Side-chain replacements in a minibinder against a MarR-type protein

The starting design was a helical minibinder of 74 residues, set against an HTH marR-type domain-containing protein from Hyphomicrobiales. All structures and outcomes described here were computed, not measured.

Target sequence: MKDPIAKTIGYRLNHAARLQRALSARLLADLGLFPGQEAVLKLLSEHDGRTMGDLAAALRVRPPTASKTIARLTTQGLVERRATDGDGRLVRVFLTSAGRERGQGVDGVWEALEAEIVDGLDAKERKRLRKLLRKVEKSLAAKLGADHGGDDEAEHAEDDDEG

Starting design: MIKLTEEDREFIAEMARDHPEIVEAIAEYAKAIGESEEASEAVKAVIDGDADDETYLYVWVLMMEADRYEYYRQ

Predicted structure:
């Protein structure tokens, strides 16, 4: 019997995301990475020397979770923690050369996951799905921001072609 | 294969024990994705020390995702 909740778009989104995360965790394990560590490596490759607070905020996780993730990366030799400017209270995290190399492997994980997601879809279906997912994302983001969104504009109305 | 250290297992268990708000966030997120029973059993197994590494990893992933889910709930 199929649960009525299981037929909803919301359930499908969350279930597919869970399956993707499970596959991602397995692929990351091949790189010696714990879930969450790949995001730190990517953030630092874009902007090295971030503070512990900046990393926690960017990961959108609680500080203890971020601290443990970074501690594991330090033990693995993929990042270095340093006190800057003699402040002592401000710790910045820097990518090592090993960490930079490991982070490049992470791009391959995202490529592999994308390939798995779209494997059963033709080009038209891929474009349509991406567009629909972005619409759902926009709608939900507006609701979480206490913003009503642009519900007074025509969605793709013939009487206004700006929107 | 993923191999968790004893420290990793202890950390995940301690996070669940010492941070009831994280467990609460996991429960709300798991409900939203239709996995309330699985998540509840996994969290209990981790706390009790009766979990395998796959279960510890599942709980860790739930912690990460529930934290993010909580940000959007304000």
């Amino acid at each position: 019997m199929k649960d009525p909740i299981a037929k909803t778009i919301g359930y499908r989104l969350n279930h597919a995301a869970r399956l993707q995360r499970a596959l991602s965790a397995r692929l990351l394990a091949d790189l010696g990475l714990f879930p969450g560590q790949e995001a730190v490596l990517k953030l630092l490759s874009e902007h090295d020397g971030r503070t512990m607070g900046d990393l926690a905020a960017a990961l959108r996780v609680r500080p203890p979770t971020a601290s443990k993730t970074i501690a594991r990366l330090t033990t693995q030799g993929l990042v270095e923690r340093r006190a800057t400017d003699g402040d002592g209270r401000l710790v910045r995290v820097f990518l090592t050369s090993a960490g930079r190399e490991r982070g490049q492997g992470v791009d391959g994980v995202w490529e592999a996951l994308e390939a798995e997601i779209v494997d059963g879809l033709d080009a038209k279906e891929r474009k349509r799905l991406r567009k629909l997912l972005r619409k759902v994302e926009k709608s939900l983001a507006a609701k979480l921001g206490a913003d009503h969104g642009g519900d007074d504009e025509a969605e793709h109305a013939e009487d206004d072609d700006e929107g | 294969m993923i191999k968790l250290t004893e420290e990793d297992r202890e950390f995940i268990a301690e996070m669940a024990r010492d941070h009831p708000e994280i467990v609460e966030a996991i429960a709300e997120y798991a409900k939203a994705i239709g996995e309330s029973e699985e998540a509840s059993e996994a969290v209990k197994a981790v706390i009790d020390g009766d979990a395998d590494d796959e279960t510890y990893l599942y709980v860790w992933v739930l912690m990460m995702e529930a934290d993010r889910y909580e940000y959007y709930r304000q």

The binder sat mainly on its first and fourth helices. Its L4, I12, L57 and W60 gathered around target F34, in a loop, and W60 also lay against target P35 and T65 and hydrogen-bonded to the P35 backbone. Binder F11, M15 and M64 rested on target K68, P64 and V61, respectively. Salt bridges joined binder D8, E35, E65 and D67 to target R72, R18, R21 and R62, in that order.

Variant 1. Predicted affinity for the target after M1S/I2F/D8W/Y71I was greatly reduced. Binder I2 had rested on target A29, binder Y71 on target R60, and binder D8 had paired with target R72. The variant could not be placed with confidence. Tryptophan cannot replace the charge of an aspartate, which may have contributed, but the four replacements were not separated.

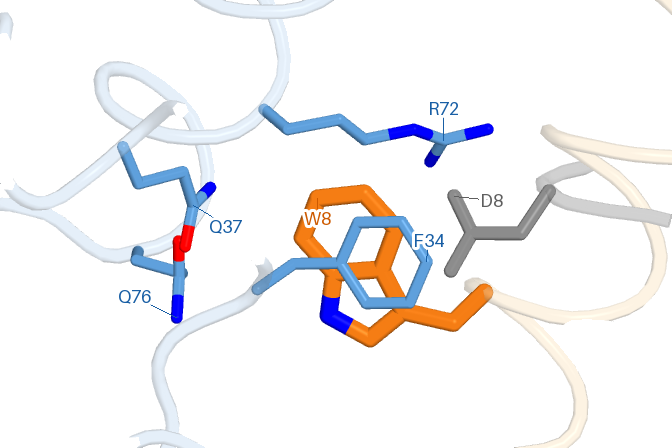
Binder D8W near target F34, Q37, R72 and Q76, with the old side chain gray, the new one orange and target residues blue. Throughout, dashed lines are the polar contacts of just the one model drawn; the description keeps to bonds found in a majority of the models.

Variant 2. Note that I22F/L57A/W60Y/M64D was expected to weaken the complex with the target. No reliable pose emerged. Binder L57 and W60 had covered target F34, and binder M64 had met target V61, so shrinking the first two and charging the third plausibly eroded the nonpolar contact.

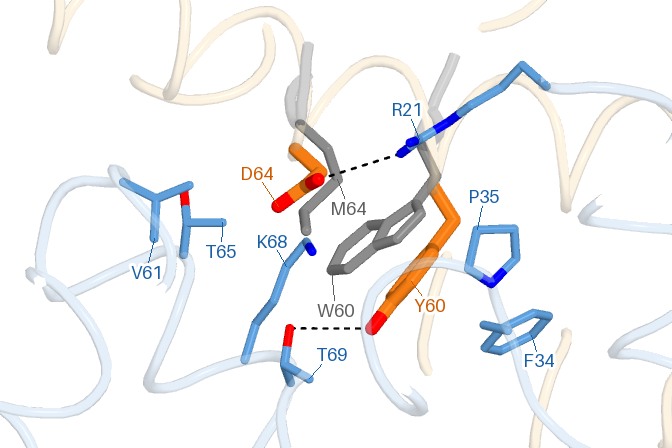
Binder W60Y and M64D, with target residues including F34, P35, V61 and T65.

Variant 3. Given R17E/W60L/E65M/D67I, the model expected severely diminished binding. The replacements removed the binder's indole from target F34 and P35, along with the acids that had paired with target R21 and R62. Binder R17 had made no lasting contact. Any of the lost groups could have mattered, and the new arrangement was too uncertain to interpret.

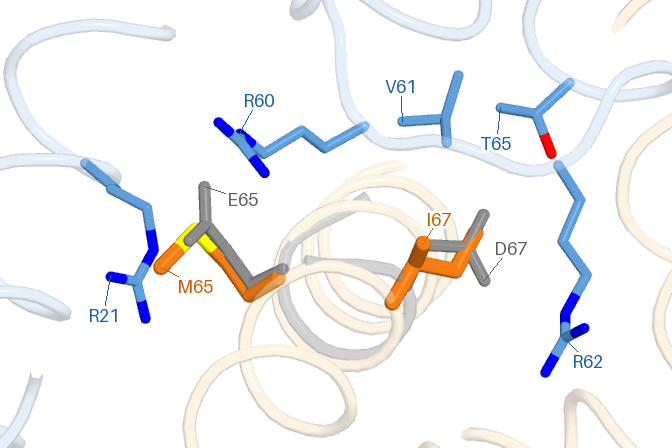
Binder D67I and E65M, laid onto the earlier design's pose, with target R21, R60, V61, R62 and T65.

Variant 4. The binder with I12V/E21I/R68F was predicted to underperform the running best, still the starting design. Binder I12 had touched target F34, while binder R68 had lain along target R60 and hydrogen-bonded to the backbone of target L59. The variant found no dependable position. Valine's shorter reach and phenylalanine's lack of a side-chain donor were possible causes.

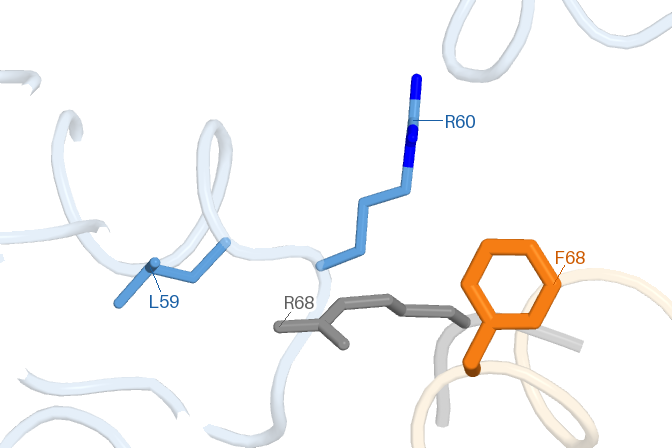
Binder R68F beside target L59 and R60.

Variant 5. In this binder, M15F/V61Q/R68Q greatly boosted predicted binding. Where binder M15 had met only target P64, F15 spread across P64, T65 and K68. Binder Q61 kept the contact with target P35 and added target R21. Binder Q68 retained the hydrogen bond to target L59 and gained a backbone-to-backbone bond with target R60. Elsewhere, binder F11 and W60 reached target R72 and K68, respectively, and the backbone of binder I33 bonded to target N14. The broader ring, and one less positive charge beside a basic surface, may both have helped. All three replacements were carried forward.

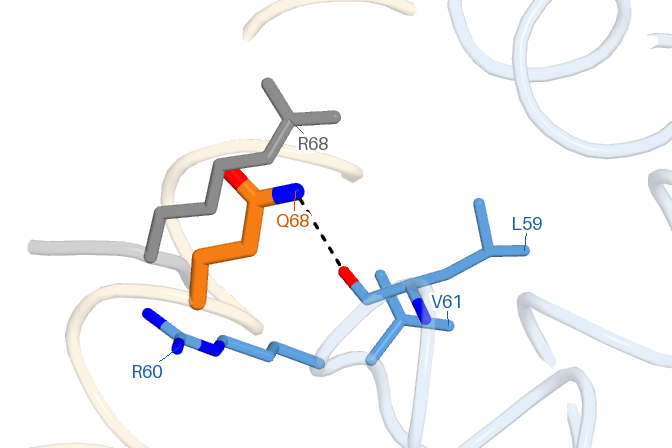
Binder R68Q with target L59, R60 and V61.

Variant 6. Modeling suggested that, upon M1H/F11E/F15E/Q61R, the binder lost much of its affinity for the target. Binder E11 and E15 formed salt bridges with target R72 and K68, but the packing of both phenylalanines disappeared. Binder R61 also brought a positive charge close to target R21. The new ion pairs apparently could not repay the lost packing, the repulsion, or both.

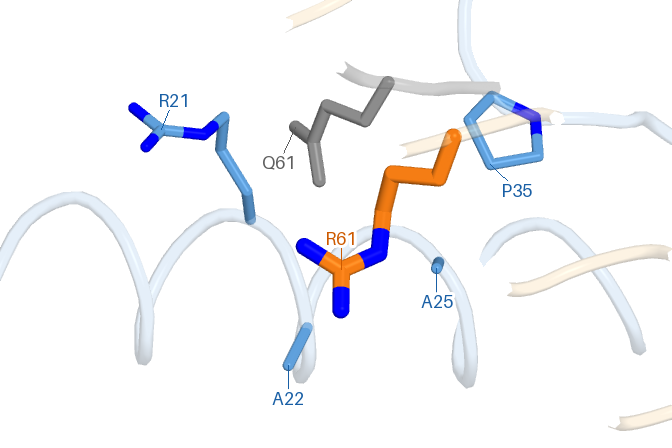
Binder Q61R with target R21, A22, A25 and P35.

Variant 7. Computed affinity for the target after E65Q was essentially unchanged. Binder Q65 still lay against target R21, but that arginine lost its salt bridges to both this position and binder E35. These ion pairs therefore seemed to contribute little, as is common where water competes for the charges. The running best kept E65.

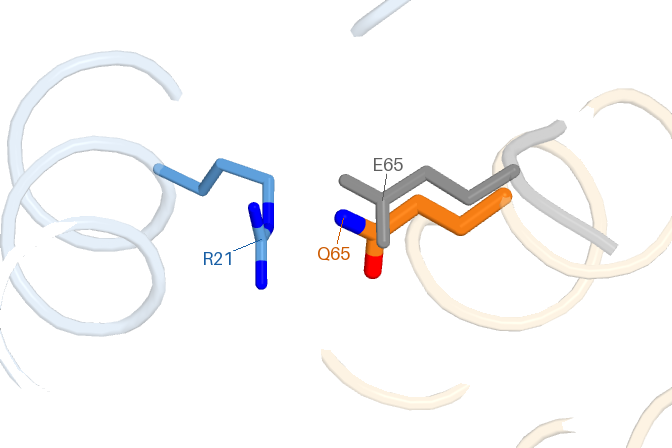
Binder E65Q beside target R21.

Variant 8. Note that F11N/F15Y/E21L/Q68Y was expected to weaken the complex considerably. Binder F11 had spanned target F34, K68 and R72, whereas N11 only grazed K68. Binder Y15 preserved the ring's packing and added hydrogen bonding to target T65, and the backbone of binder L21 bonded to target R62, but binder Y68 lost the bond to target L59. The losses at binder positions 11 and 68 were the likelier causes.

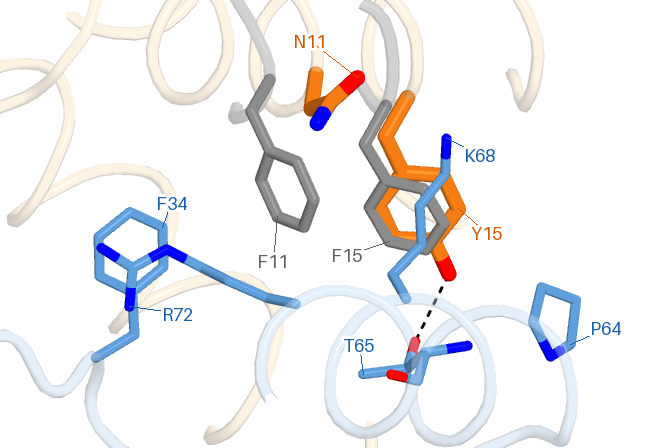
Binder F15Y and F11N with target F34, P64, T65, K68 and R72.

Variant 9. Given F15M/I22F/Q61V/Q68D, the model expected sharply diminished binding. Binder M15 kept only target K68, which binder F22 also reached, and binder V61 gave up target R21. Binder D68 lost the hydrogen bonds to target L59 and R60 and formed no salt bridge in exchange. Much of what variant 5 had gained was undone, which probably explained the decline.

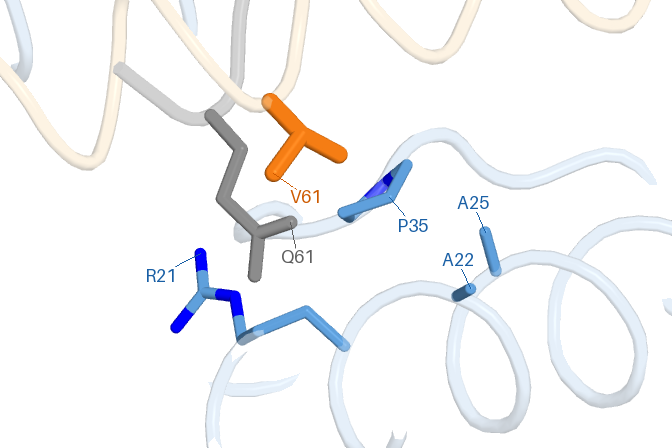
Binder Q61V with target R21, A22, A25 and P35.

Variant 10. The binder with M64F was predicted to outbind the running best. Methionine had touched only target V61, whereas phenylalanine fitted against target G36, L59, V61 and T65. Binder L57 also gained target A25, although binder Q68 let go of target R60 and binder I33 of target N14. This single replacement suggested that filling the space between the two target loops was worth more than those contacts. F64 was carried forward.

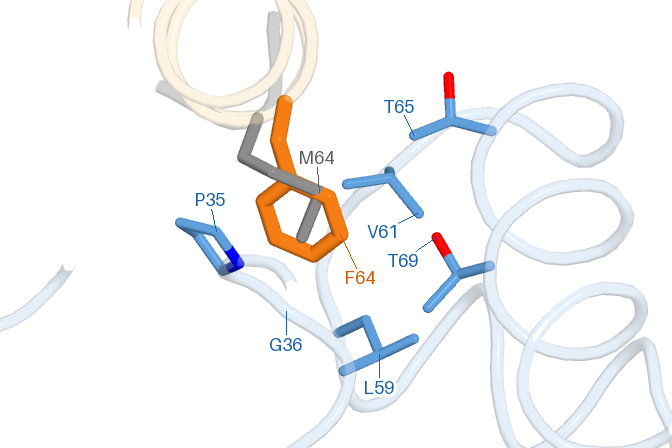
Binder M64F among target P35, G36, L59, V61, T65 and T69.

Variant 11. In this binder, L62W strongly reduced modelled binding. Leucine and tryptophan alike only brushed target R21, and the one gain was binder I33 settling against target N14. The contacts did not explain the result.

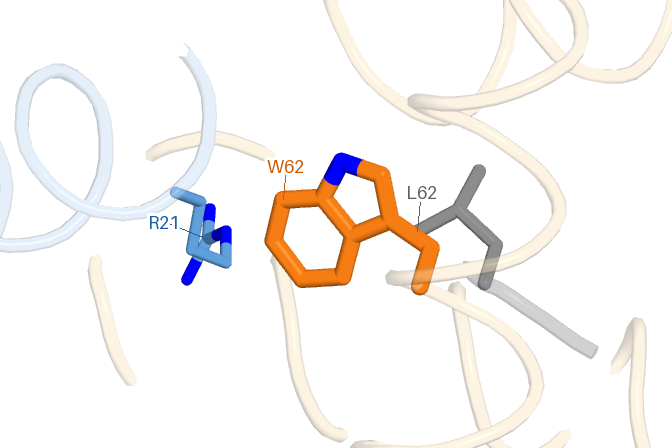
Binder L62W near target R21.

Variant 12. Modeling suggested that, upon L4H/L57F/D67F/Y71F, the binder lost a great deal of affinity. Binder L4 and L57 had flanked target F34, and binder Y71 had leaned on target R60. Binder D67 had held target R62 by both charge and backbone and had hydrogen-bonded to target T65. Phenylalanine could not supply those polar bonds, but without a trustworthy pose no single replacement could be blamed.

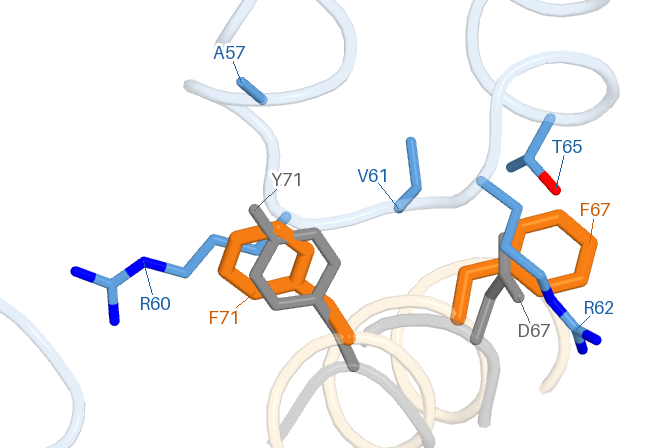
Binder D67F and Y71F, laid onto the earlier design's pose, with target A57, R60, V61, R62 and T65.

Variant 13. Predicted affinity after F11Y/F15N/Q68H was far lower. Binder F11 and F15 had together covered target F34, P64, T65, K68 and R72, and binder Q68 had bonded to the backbone of target L59. The variant's placement was uncertain. Small, polar asparagine was probably a poor substitute for the ring at binder position 15, though the other replacements may have shared the cost.

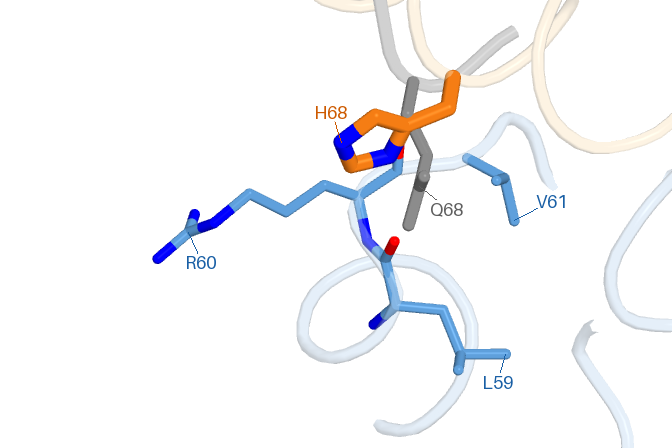
Binder Q68H with target L59, R60 and V61.

Variant 14. Note that K31A/I47L/L57Y/E70S was expected to strengthen the complex with the target. Binder Y57 kept leucine's contacts with target A25, F34 and P35, added target A29, and hydrogen-bonded to the backbones of target A25 and L33. Binder positions 31 and 47 had no persistent target contact before or after, and position 70 only skimmed target R62. A salt bridge from binder E54 to target R26 was lost. Tyrosine, offering a ring for packing and a hydroxyl for the backbone, was the likeliest contributor, although it was never tried alone. All four replacements entered the running best.

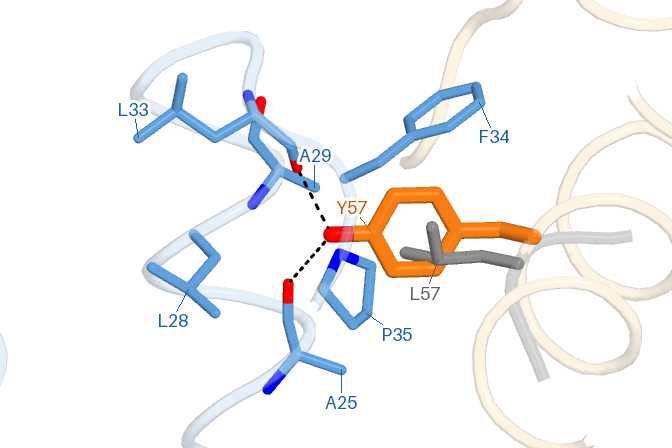
Binder L57Y with target A25, L28, A29, L33, F34 and P35.

Variant 15. Given F64D, the model expected greatly diminished binding. Binder D64 formed a salt bridge with target K68 but abandoned target G36, V61 and T65. That lysine lost its pairing with binder E14, while binder F11 slipped off target F34 and binder F15 off target T65. Together with variant 10, this implied that the site favored nonpolar bulk over a complementary charge.

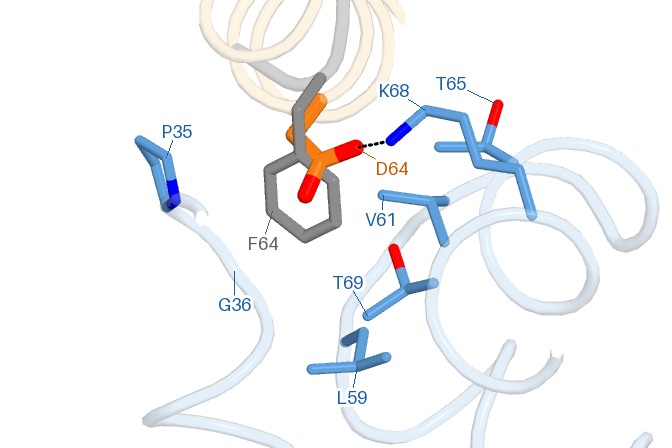
Binder F64D, with target residues including G36, V61, T65 and K68.

Variant 16. The binder with I12Q/E14D/E35Q/W60F was predicted to fall far short of the running best. Binder I12 and W60 had pressed against target F34, binder E14 had paired with target K68, and binder E35 with target R18 and R21. No convincing pose was obtained. Phenylalanine lacks the indole NH that can bond to the backbone of target P35, but the lost charge or the added polarity near target F34 could equally have mattered.

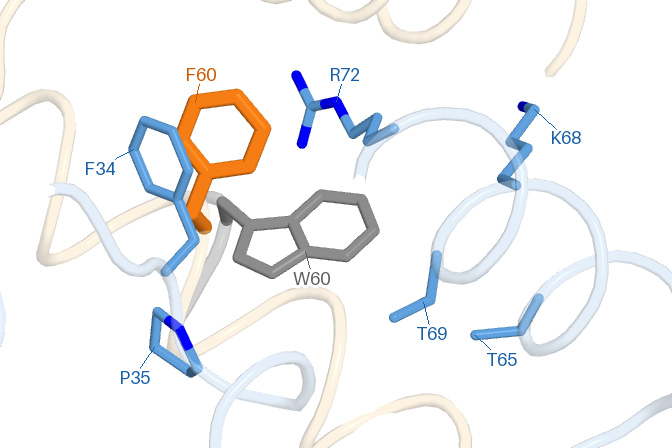
Binder W60F with target F34, P35, T65, K68, T69 and R72.

The overall best was variant 14, which carried M15F/K31A/I47L/L57Y/V61Q/M64F/R68Q/E70S relative to the start. It was predicted to bind far better than the starting design, and its interface was modelled with confidence.

Final design: MIKLTEEDREFIAEFARDHPEIVEAIAEYAAAIGESEEASEAVKAVLDGDADDETYYYVWQLMFEADQYSYYRQ

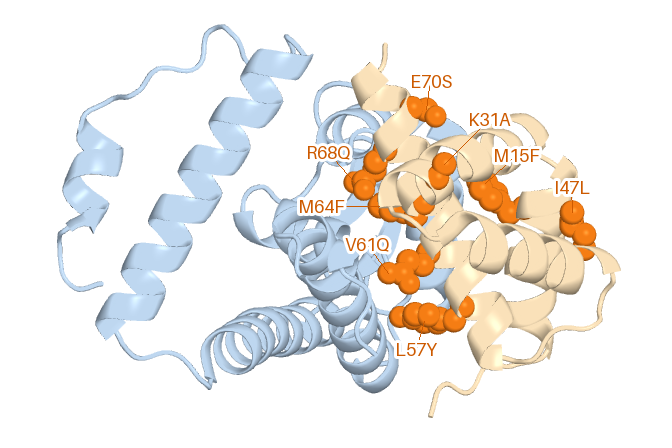
The whole final complex, with the target pale blue, the binder pale orange and the side chains that differ from the start as orange spheres.

Against this target, the predictions favored an aromatic core laid over target F34, P35 and G36 and the neighboring V61, P64, T65 and K68. On the binder, this meant phenylalanines at 11, 15 and 64, aliphatic side chains at 4 and 12, and rings able to hydrogen-bond to the target backbone, Y57 and W60. The evidence was cleanest for F64, since the others were only changed in combination. Around that core, the favored design had neutral glutamines at 61 and 68, and its acids D8, E14, E35, E38 and D67 faced target R72, K68, R18, R21 and R62. The charge at binder position 65 appeared dispensable.

The predictions disfavored trading the binder's core rings for small polar or acidic side chains, even when a salt bridge resulted, and they disfavored tryptophan at binder position 62. With less certainty, they also argued against placing a positive charge beside target R21 or giving up binder D67 for a nonpolar residue.